User: The target is a bacterial PqqD family protein.

Target sequence: METIDTILDFLRREGRLTELAVSPSGFVFDPRSGQSYTLNPTGVFFLTQLRDGGDAATAASAAAEQFGVSCALTRGAVEGFVRQLKRVLA

Starting nanobody, numbered sequentially: DVQLVESGGGLVHPGGSLRLSCAASGRTFSLNLMGWFRQAPGKDREFVAAIRWRSGTTYYADSVQGRFTISRDNDKNSVYLQMNSLKPEDTAVYYCAAQGSGKVPGGLSPIDYWGRGTQVTVSS

Here is the predicted structure of the unmutated complex.
């Protein structure tokens, strides 16, 4: 099982996070695949944090504060999000 | 599954109006949302407008806000895009799109169903 840091390094090296066109409402276009998606508010928040160079731990802490939930919950959520990005974008 | 059929495209002068229709058939009660995307020659497909299937909440791209209106007709199982104050830059193939109730955890859900597209041309 790849670590979250390894996955993020890959996505960043490949330009995948910055390449996505993301609307504030969560409509996403990937120009490389031609696919479109929706992204829920938590996912928009995570993508913004990770796009700006933040690590997963920082994104999880910021989300816990932003959404008023435990950091343990947001750590699991960001991990799942990053793994989903790899499945969809790699 | 869901099938989508667009109609209403055509040629119109700048400042004019068109109304696009998209008729949905099949398992429409399982939809999350329906909407419209467009693709101009040489450009990427871009989001235009969407409506949540159950709540009726609407979303618009900045470039069309205030000029385009998306709506739903419950009797005809259809969505519409009223396009006013059309500009040449609105010229594109317009695709009706729909998203089923997704099974993908983590919040990134693909848009699964697409119509064949209808051409809109805004030209003097």
């Amino acid at each position: 099982m790849e670590t979250i840091d390894t996955i993020l390094d890959f996505l960043r090296r490949e330009g995948r996070l910055t390449e996505l066109a993301v609307s504030p409402s969560g409509f996403v276009f990937d120009p490389r695949s031609g696919q479109s998606y929706t992204l829920n508010p938590t996912g928009v928040f995570f993508l913004t944090q990770l796009r700006d160079g933040g690590d997963a731990a920082t994104a999880a802490s910021a989300a816990a504060e932003q959404f008023g939930v435990s950091c343990a919950l947001t750590r699991g959520a960001v991990e799942g999000f990053v793994r989903q990005l790899k499945r969809v974008l790699a | 599954d869901v099938q989508l059929v667009e109609s209403g495209g055509g040629l119109v002068h700048p400042g004019g109006s068109l109304r696009l229709s998209c008729a949905a058939s099949g398992r429409t009660f399982s939809l999350n949302l329906m909407g419209w995307f467009r693709q101009a020659p040489g450009k990427d497909r871009e989001f235009v407008a969407a409506i949540r299937w159950r709540s009726g909440t609407t979303y618009y791209a900045d470039s069309v806000q205030g000029r385009f209106t998306i709506s739903r007709d419950n009797d005809k199982n259809s969505v519409y895009l009223q396009m006013n104050s059309l500009k040449p830059e609105d010229t594109a193939v317009y695709y009706c799109a729909a998203q089923g109730s997704g099974k993908v955890p983590g919040g990134l859900s693909p848009i699964d169903y697409w119509g064949r597209g209808t051409q809109v041309t805004v030209s003097s």

Reply: Nothing here was measured; all structures and effects on binding are model predictions.

User: What does Y59D do in the nanobody's CDR2?

Reply: It is predicted to destabilize the complex severely. Tyr59 rests against the target's Ser25 and Phe27, whereas the mutant has no reliable placement. A short, charged aspartate probably cannot replace a ring beside Phe27.

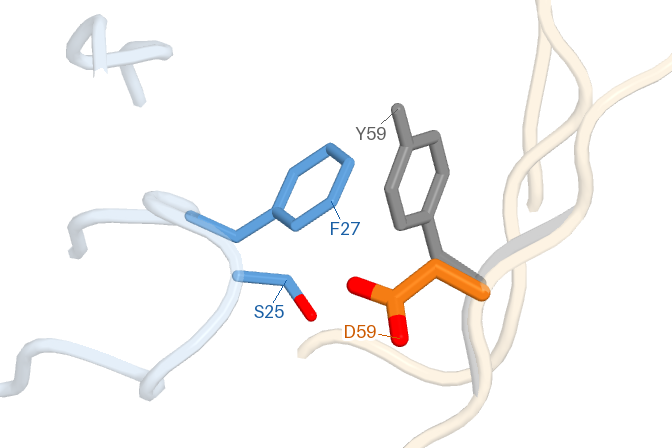
Y59D overlaid on the baseline pose near target Ser25 and Phe27, with the old side chain gray, the new one orange and target residues blue. Only one of the repeated predictions is pictured each time, with dashes for its possible hydrogen bonds; the text counts only contacts that most of the models share.

User: What about G106E with S109E, in CDR3?

Reply: This mutant is predicted to bind more weakly. In the baseline, Gly106 grazes the target's Asn40, Phe81 and Gln84, and Ser109 forms a backbone hydrogen bond with target Thr38. With both glutamates the pose is uncertain, and either could be responsible.

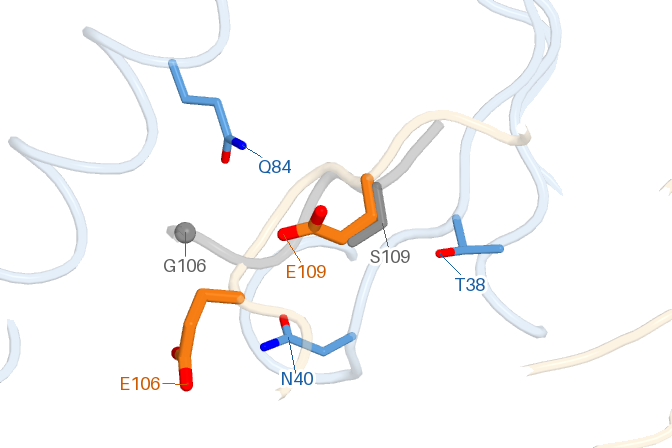
G106E and S109E near target Thr38, Asn40 and Gln84.

User: And Q99L with S109N?

Reply: The modelled interface deteriorates sharply, leaving no dependable pose. The binder's Gln99 hydrogen-bonds to target Thr38, which a leucine side chain cannot do. That may explain the loss, though Asn109 could contribute.

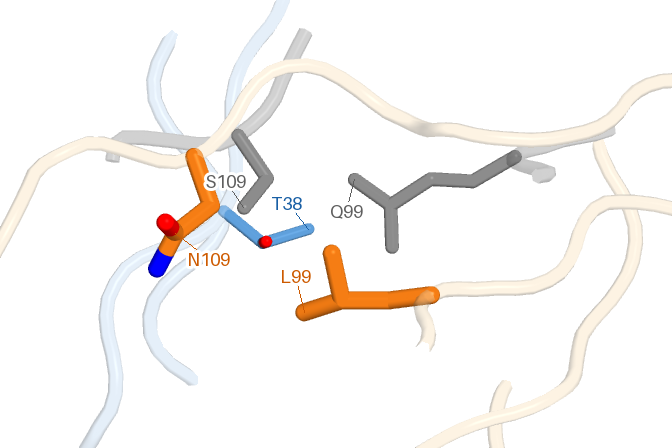
Q99L and S109N near target Thr38.

User: How does G107M with I111H fare?

Reply: Much weaker binding is predicted. Gly107 pairs its backbone with target Asn40, while Ile111 does so with Ser36 and lies against Ser36, Tyr37 and Thr38. The mutant cannot be placed confidently. A polar ring may fit that strand poorly, but the edits are not separated.

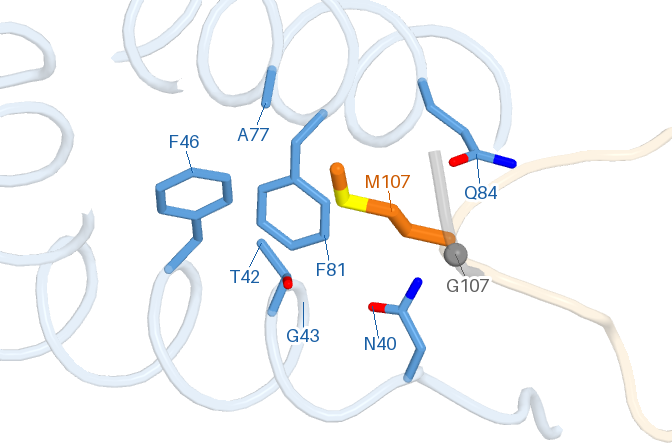
G107M near target Asn40, Thr42, Phe46 and Phe81.

User: What happens with Q99Y and I111N?

Reply: Together they are predicted to destabilize the complex greatly, and the docking becomes unclear. Tyrosine may be too bulky to reproduce Gln99's bond to target Thr38, and asparagine lacks the nonpolar surface that Ile111 lays along the same strand.

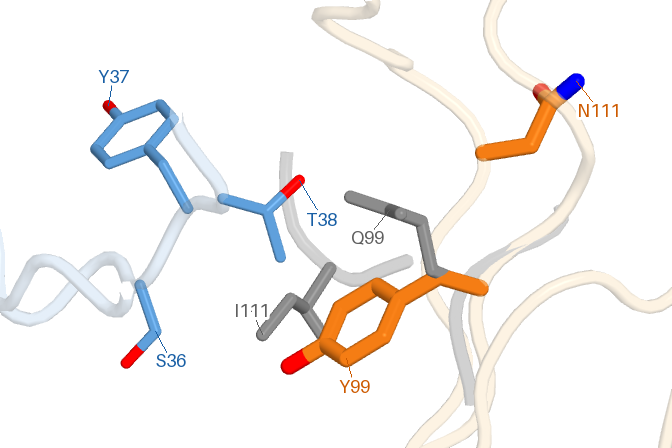
Q99Y and I111N overlaid on the baseline pose near target Ser36, Tyr37 and Thr38.

User: What about S109Y with P110T?

Reply: The modelled interface deteriorates badly, with no trustworthy arrangement. The binder's Pro110 sits against target Tyr37, next to Ser109's backbone bond with Thr38. The pair might disturb this alignment, but the contacts do not show how.

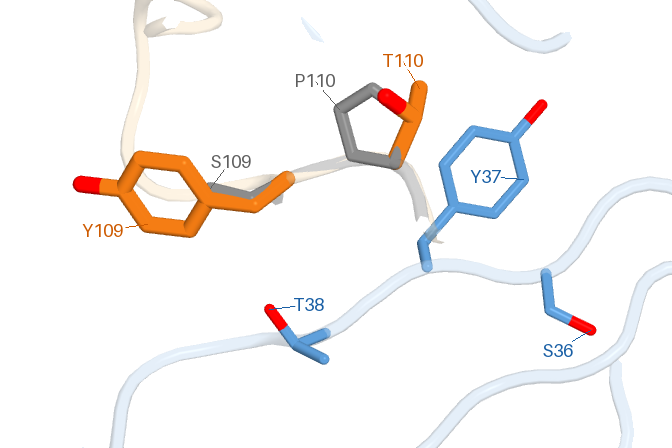
S109Y and P110T near target Ser36, Tyr37 and Thr38.

User: And L108I with S109R?

Reply: This mutant is predicted to bind more tightly and becomes the baseline. Like Leu108, Ile108 touches the target's Tyr37, Leu39 and Gln84. It gives up Val88 and a backbone hydrogen bond to Gln84, but reaches Phe81 and Leu85. Arg109 keeps the backbone bond to Thr38. Isoleucine may suit this hydrophobic patch between strand and helix, although the credit belongs to the pair.

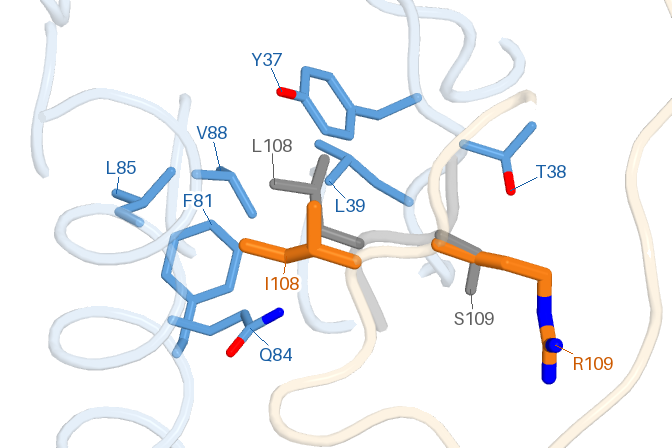
L108I and S109R near target Tyr37, Thr38, Leu39, Phe81 and Leu85.

User: What does G106V do?

Reply: It is predicted to destabilize the complex substantially. Gly106 only brushes the target's Gly80, Phe81 and Gln84. Val106 presses on Gly80 and Phe81, but the binder's Ile108 loses Phe81 and Leu85. The branched side chain seems to shift the loop, so its new packing brings no net benefit.

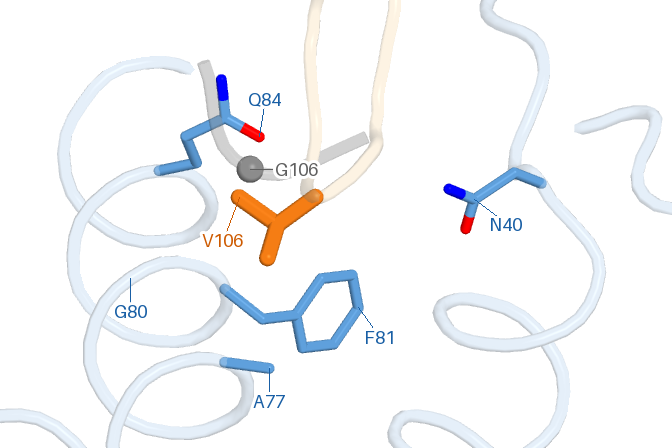
G106V near target Gly80, Phe81 and Gln84.

User: How about Y59F with I111V?

Reply: Predicted binding is far weaker, and the pose is unresolved. Position 59 loses its hydroxyl near target Ser25 and Phe27, and position 111 loses a methyl group along Ser36 to Thr38. The contacts do not explain so large an effect from such conservative edits.

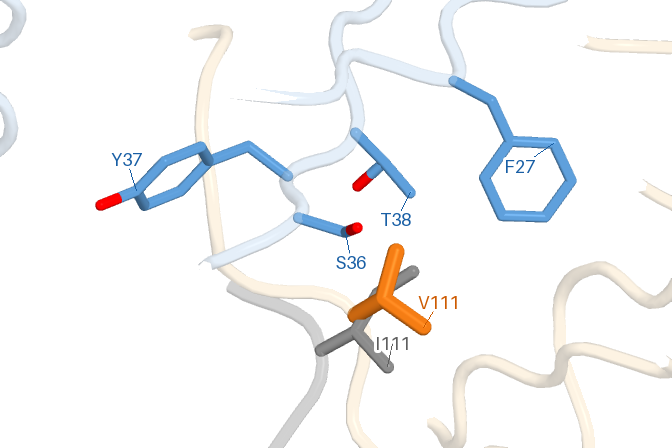
I111V near target Phe27, Ser36, Tyr37 and Thr38.

User: And I108M with R109G?

Reply: The modelled interface deteriorates steeply, and the binder has no settled position. Flexible methionine may fill Ile108's hydrophobic patch less well, while glycine could loosen the backbone that bonds to target Thr38.

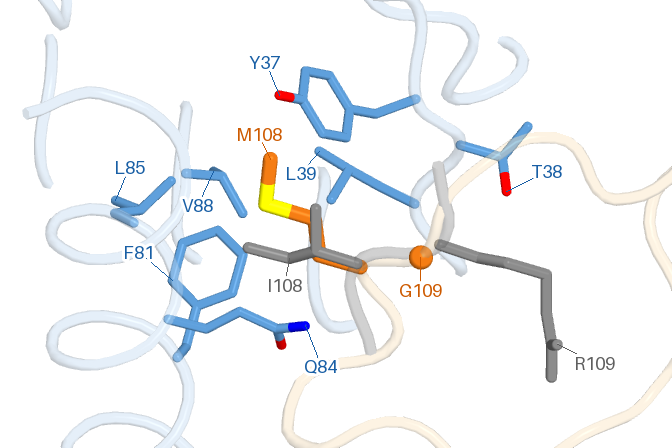
I108M and R109G near target Tyr37, Thr38, Leu39 and Phe81.

User: What about G106R?

Reply: This edit is predicted to destabilize the complex heavily, with no credible pose. Glycine lies close to the target helix at Gly80, Phe81 and Gln84. As with valine, bulk is a likely problem, and the target's Arg83 and Arg87 might also repel the added charge.

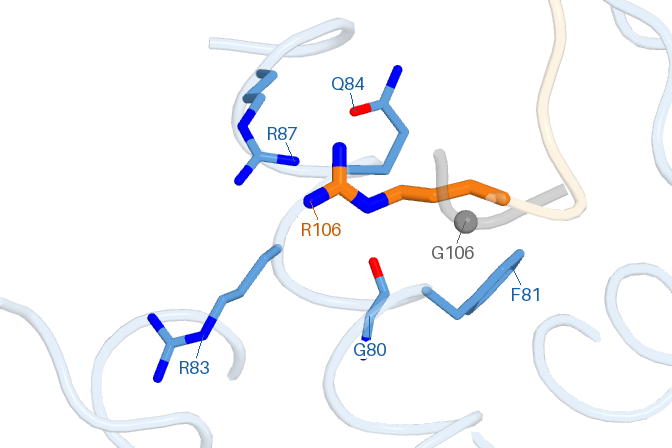
G106R overlaid on the baseline pose near target Gly80, Phe81, Arg83, Gln84 and Arg87.

User: What does G107Y do?

Reply: The modelled interface improves, and the edit joins the baseline. Tyr107 retains glycine's backbone bond to target Asn40, adds one from its backbone to Gln84, and settles against Thr42, Ala77, Gly80 and Phe81. The binder's Ile108 trades Phe81 and Leu85 for Val88. The ring appears to fill a space between helices that glycine leaves empty.

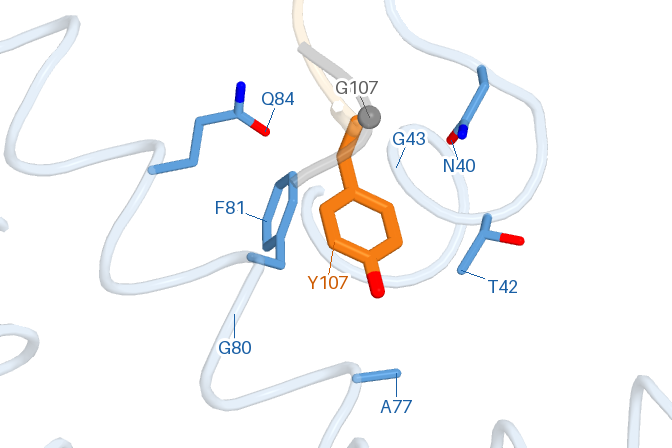
G107Y near target Asn40, Thr42, Ala77, Gly80, Phe81 and Gln84.

User: And G106A with Y107K?

Reply: Weaker binding is predicted. Ala106, like glycine, just skims the target's Asn40 and Gln84. Lys107 keeps tyrosine's hydrogen bonds and its contacts with Thr42, Ala77 and Phe81, losing Gly80 while packing against Asn40 and Phe46. A charged chain may suit this largely nonpolar space less than a ring, though alanine's share is unknown.

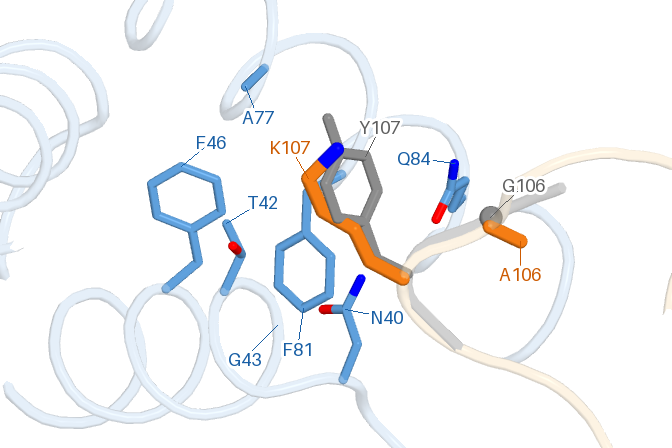
G106A and Y107K near target Asn40, Thr42, Phe46, Ala77 and Phe81.

User: What about L33R in CDR1 with P105Y in CDR3?

Reply: The pair is predicted to destabilize the complex drastically, and its geometry is in doubt. In the baseline, Leu33 lightly touches target Phe27 and Thr38, and Pro105 grazes Gln84. Such slight contacts explain little, but a charge beside Phe27 or a reshaped loop could be costly.

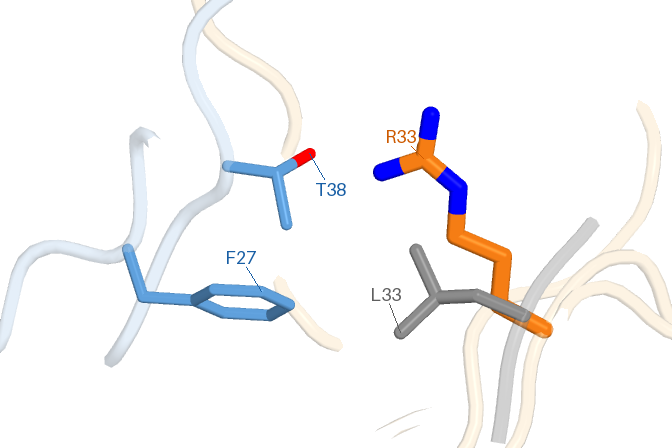
L33R near target Phe27 and Thr38.

User: How does Q99L with R109D fare?

Reply: It is predicted to bind far more weakly, without a convincing pose. Leucine again removes the side chain that bonds to target Thr38, and aspartate reverses the charge at 109, whose backbone holds that same residue. Either may matter.

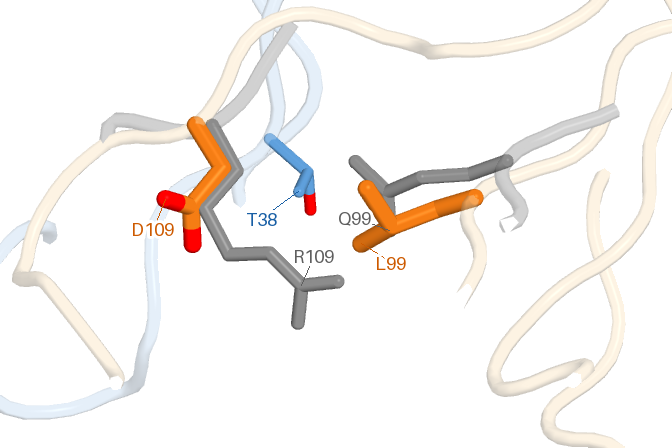
Q99L and R109D near target Thr38.

User: And G106S with P110R?

Reply: These edits are predicted to stabilize the complex, and both enter the baseline. Ser106 has glycine's faint contact with target Asn40 and Gln84, and Arg110 lies against Tyr37 as proline does. Arginine can rest along an aromatic ring, but the unchanged contacts neither explain the gain nor assign it to one edit.

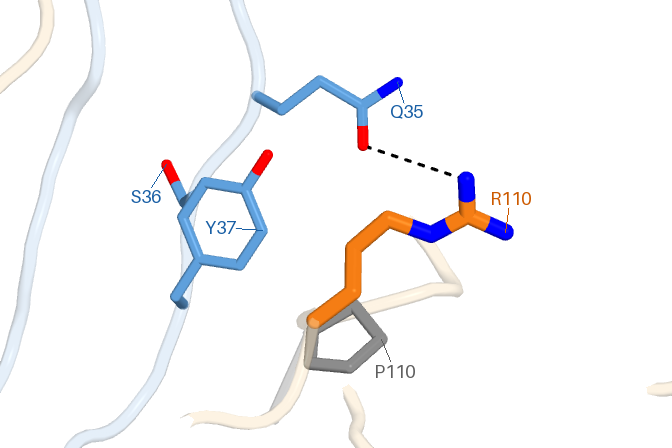
P110R near target Gln35, Ser36 and Tyr37.

User: Which design comes out best?

Reply: That last mutant, carrying G106S, G107Y, L108I, S109R and P110R. It is predicted to bind much more tightly than the starting nanobody, with a confidently modelled interface.

Final sequence: DVQLVESGGGLVHPGGSLRLSCAASGRTFSLNLMGWFRQAPGKDREFVAAIRWRSGTTYYADSVQGRFTISRDNDKNSVYLQMNSLKPEDTAVYYCAAQGSGKVPSYIRRIDYWGRGTQVTVSS

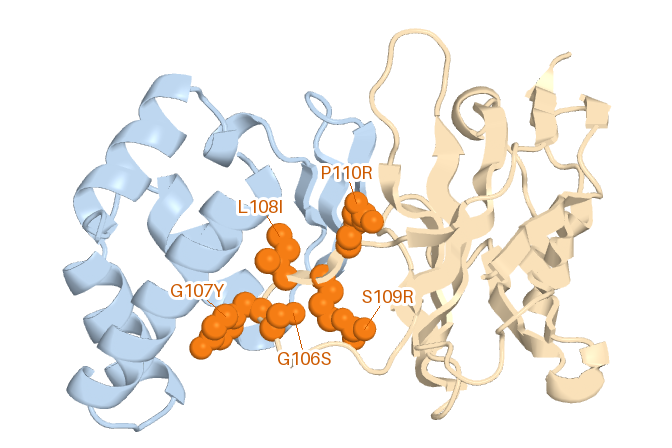
The final complex, with the target pale blue, the binder pale orange and side chains that differ from the start as orange spheres.

User: What does this target want from a binder?

Reply: The predictions favor a CDR3 whose backbone at 107, 109 and 111 pairs with the target's Asn40, Thr38 and Ser36. They favor tyrosine at binder position 107 against the helices, the only gain traced to a single edit. Isoleucine at 108 suits the hydrophobic patch, and arginines at 109 and 110 and serine at 106 also appear in improved pairs.

They also favor keeping the binder's Gln99 for its bond to target Thr38, Ile111 along the strand, and Tyr59 and Leu33 beside target Phe27. The framework's Phe37, Asp44, Arg45, Phe47 and Trp114 cover the target's Phe27, Phe29, Pro31 and Ser36, but are untested.

The clearest things to avoid are bulky or branched side chains at 106 and aspartate at 59. Acidic residues at 109, lysine at 107 and replacements of Gln99 or Ile111 also look unfavorable, though that evidence comes only from paired edits.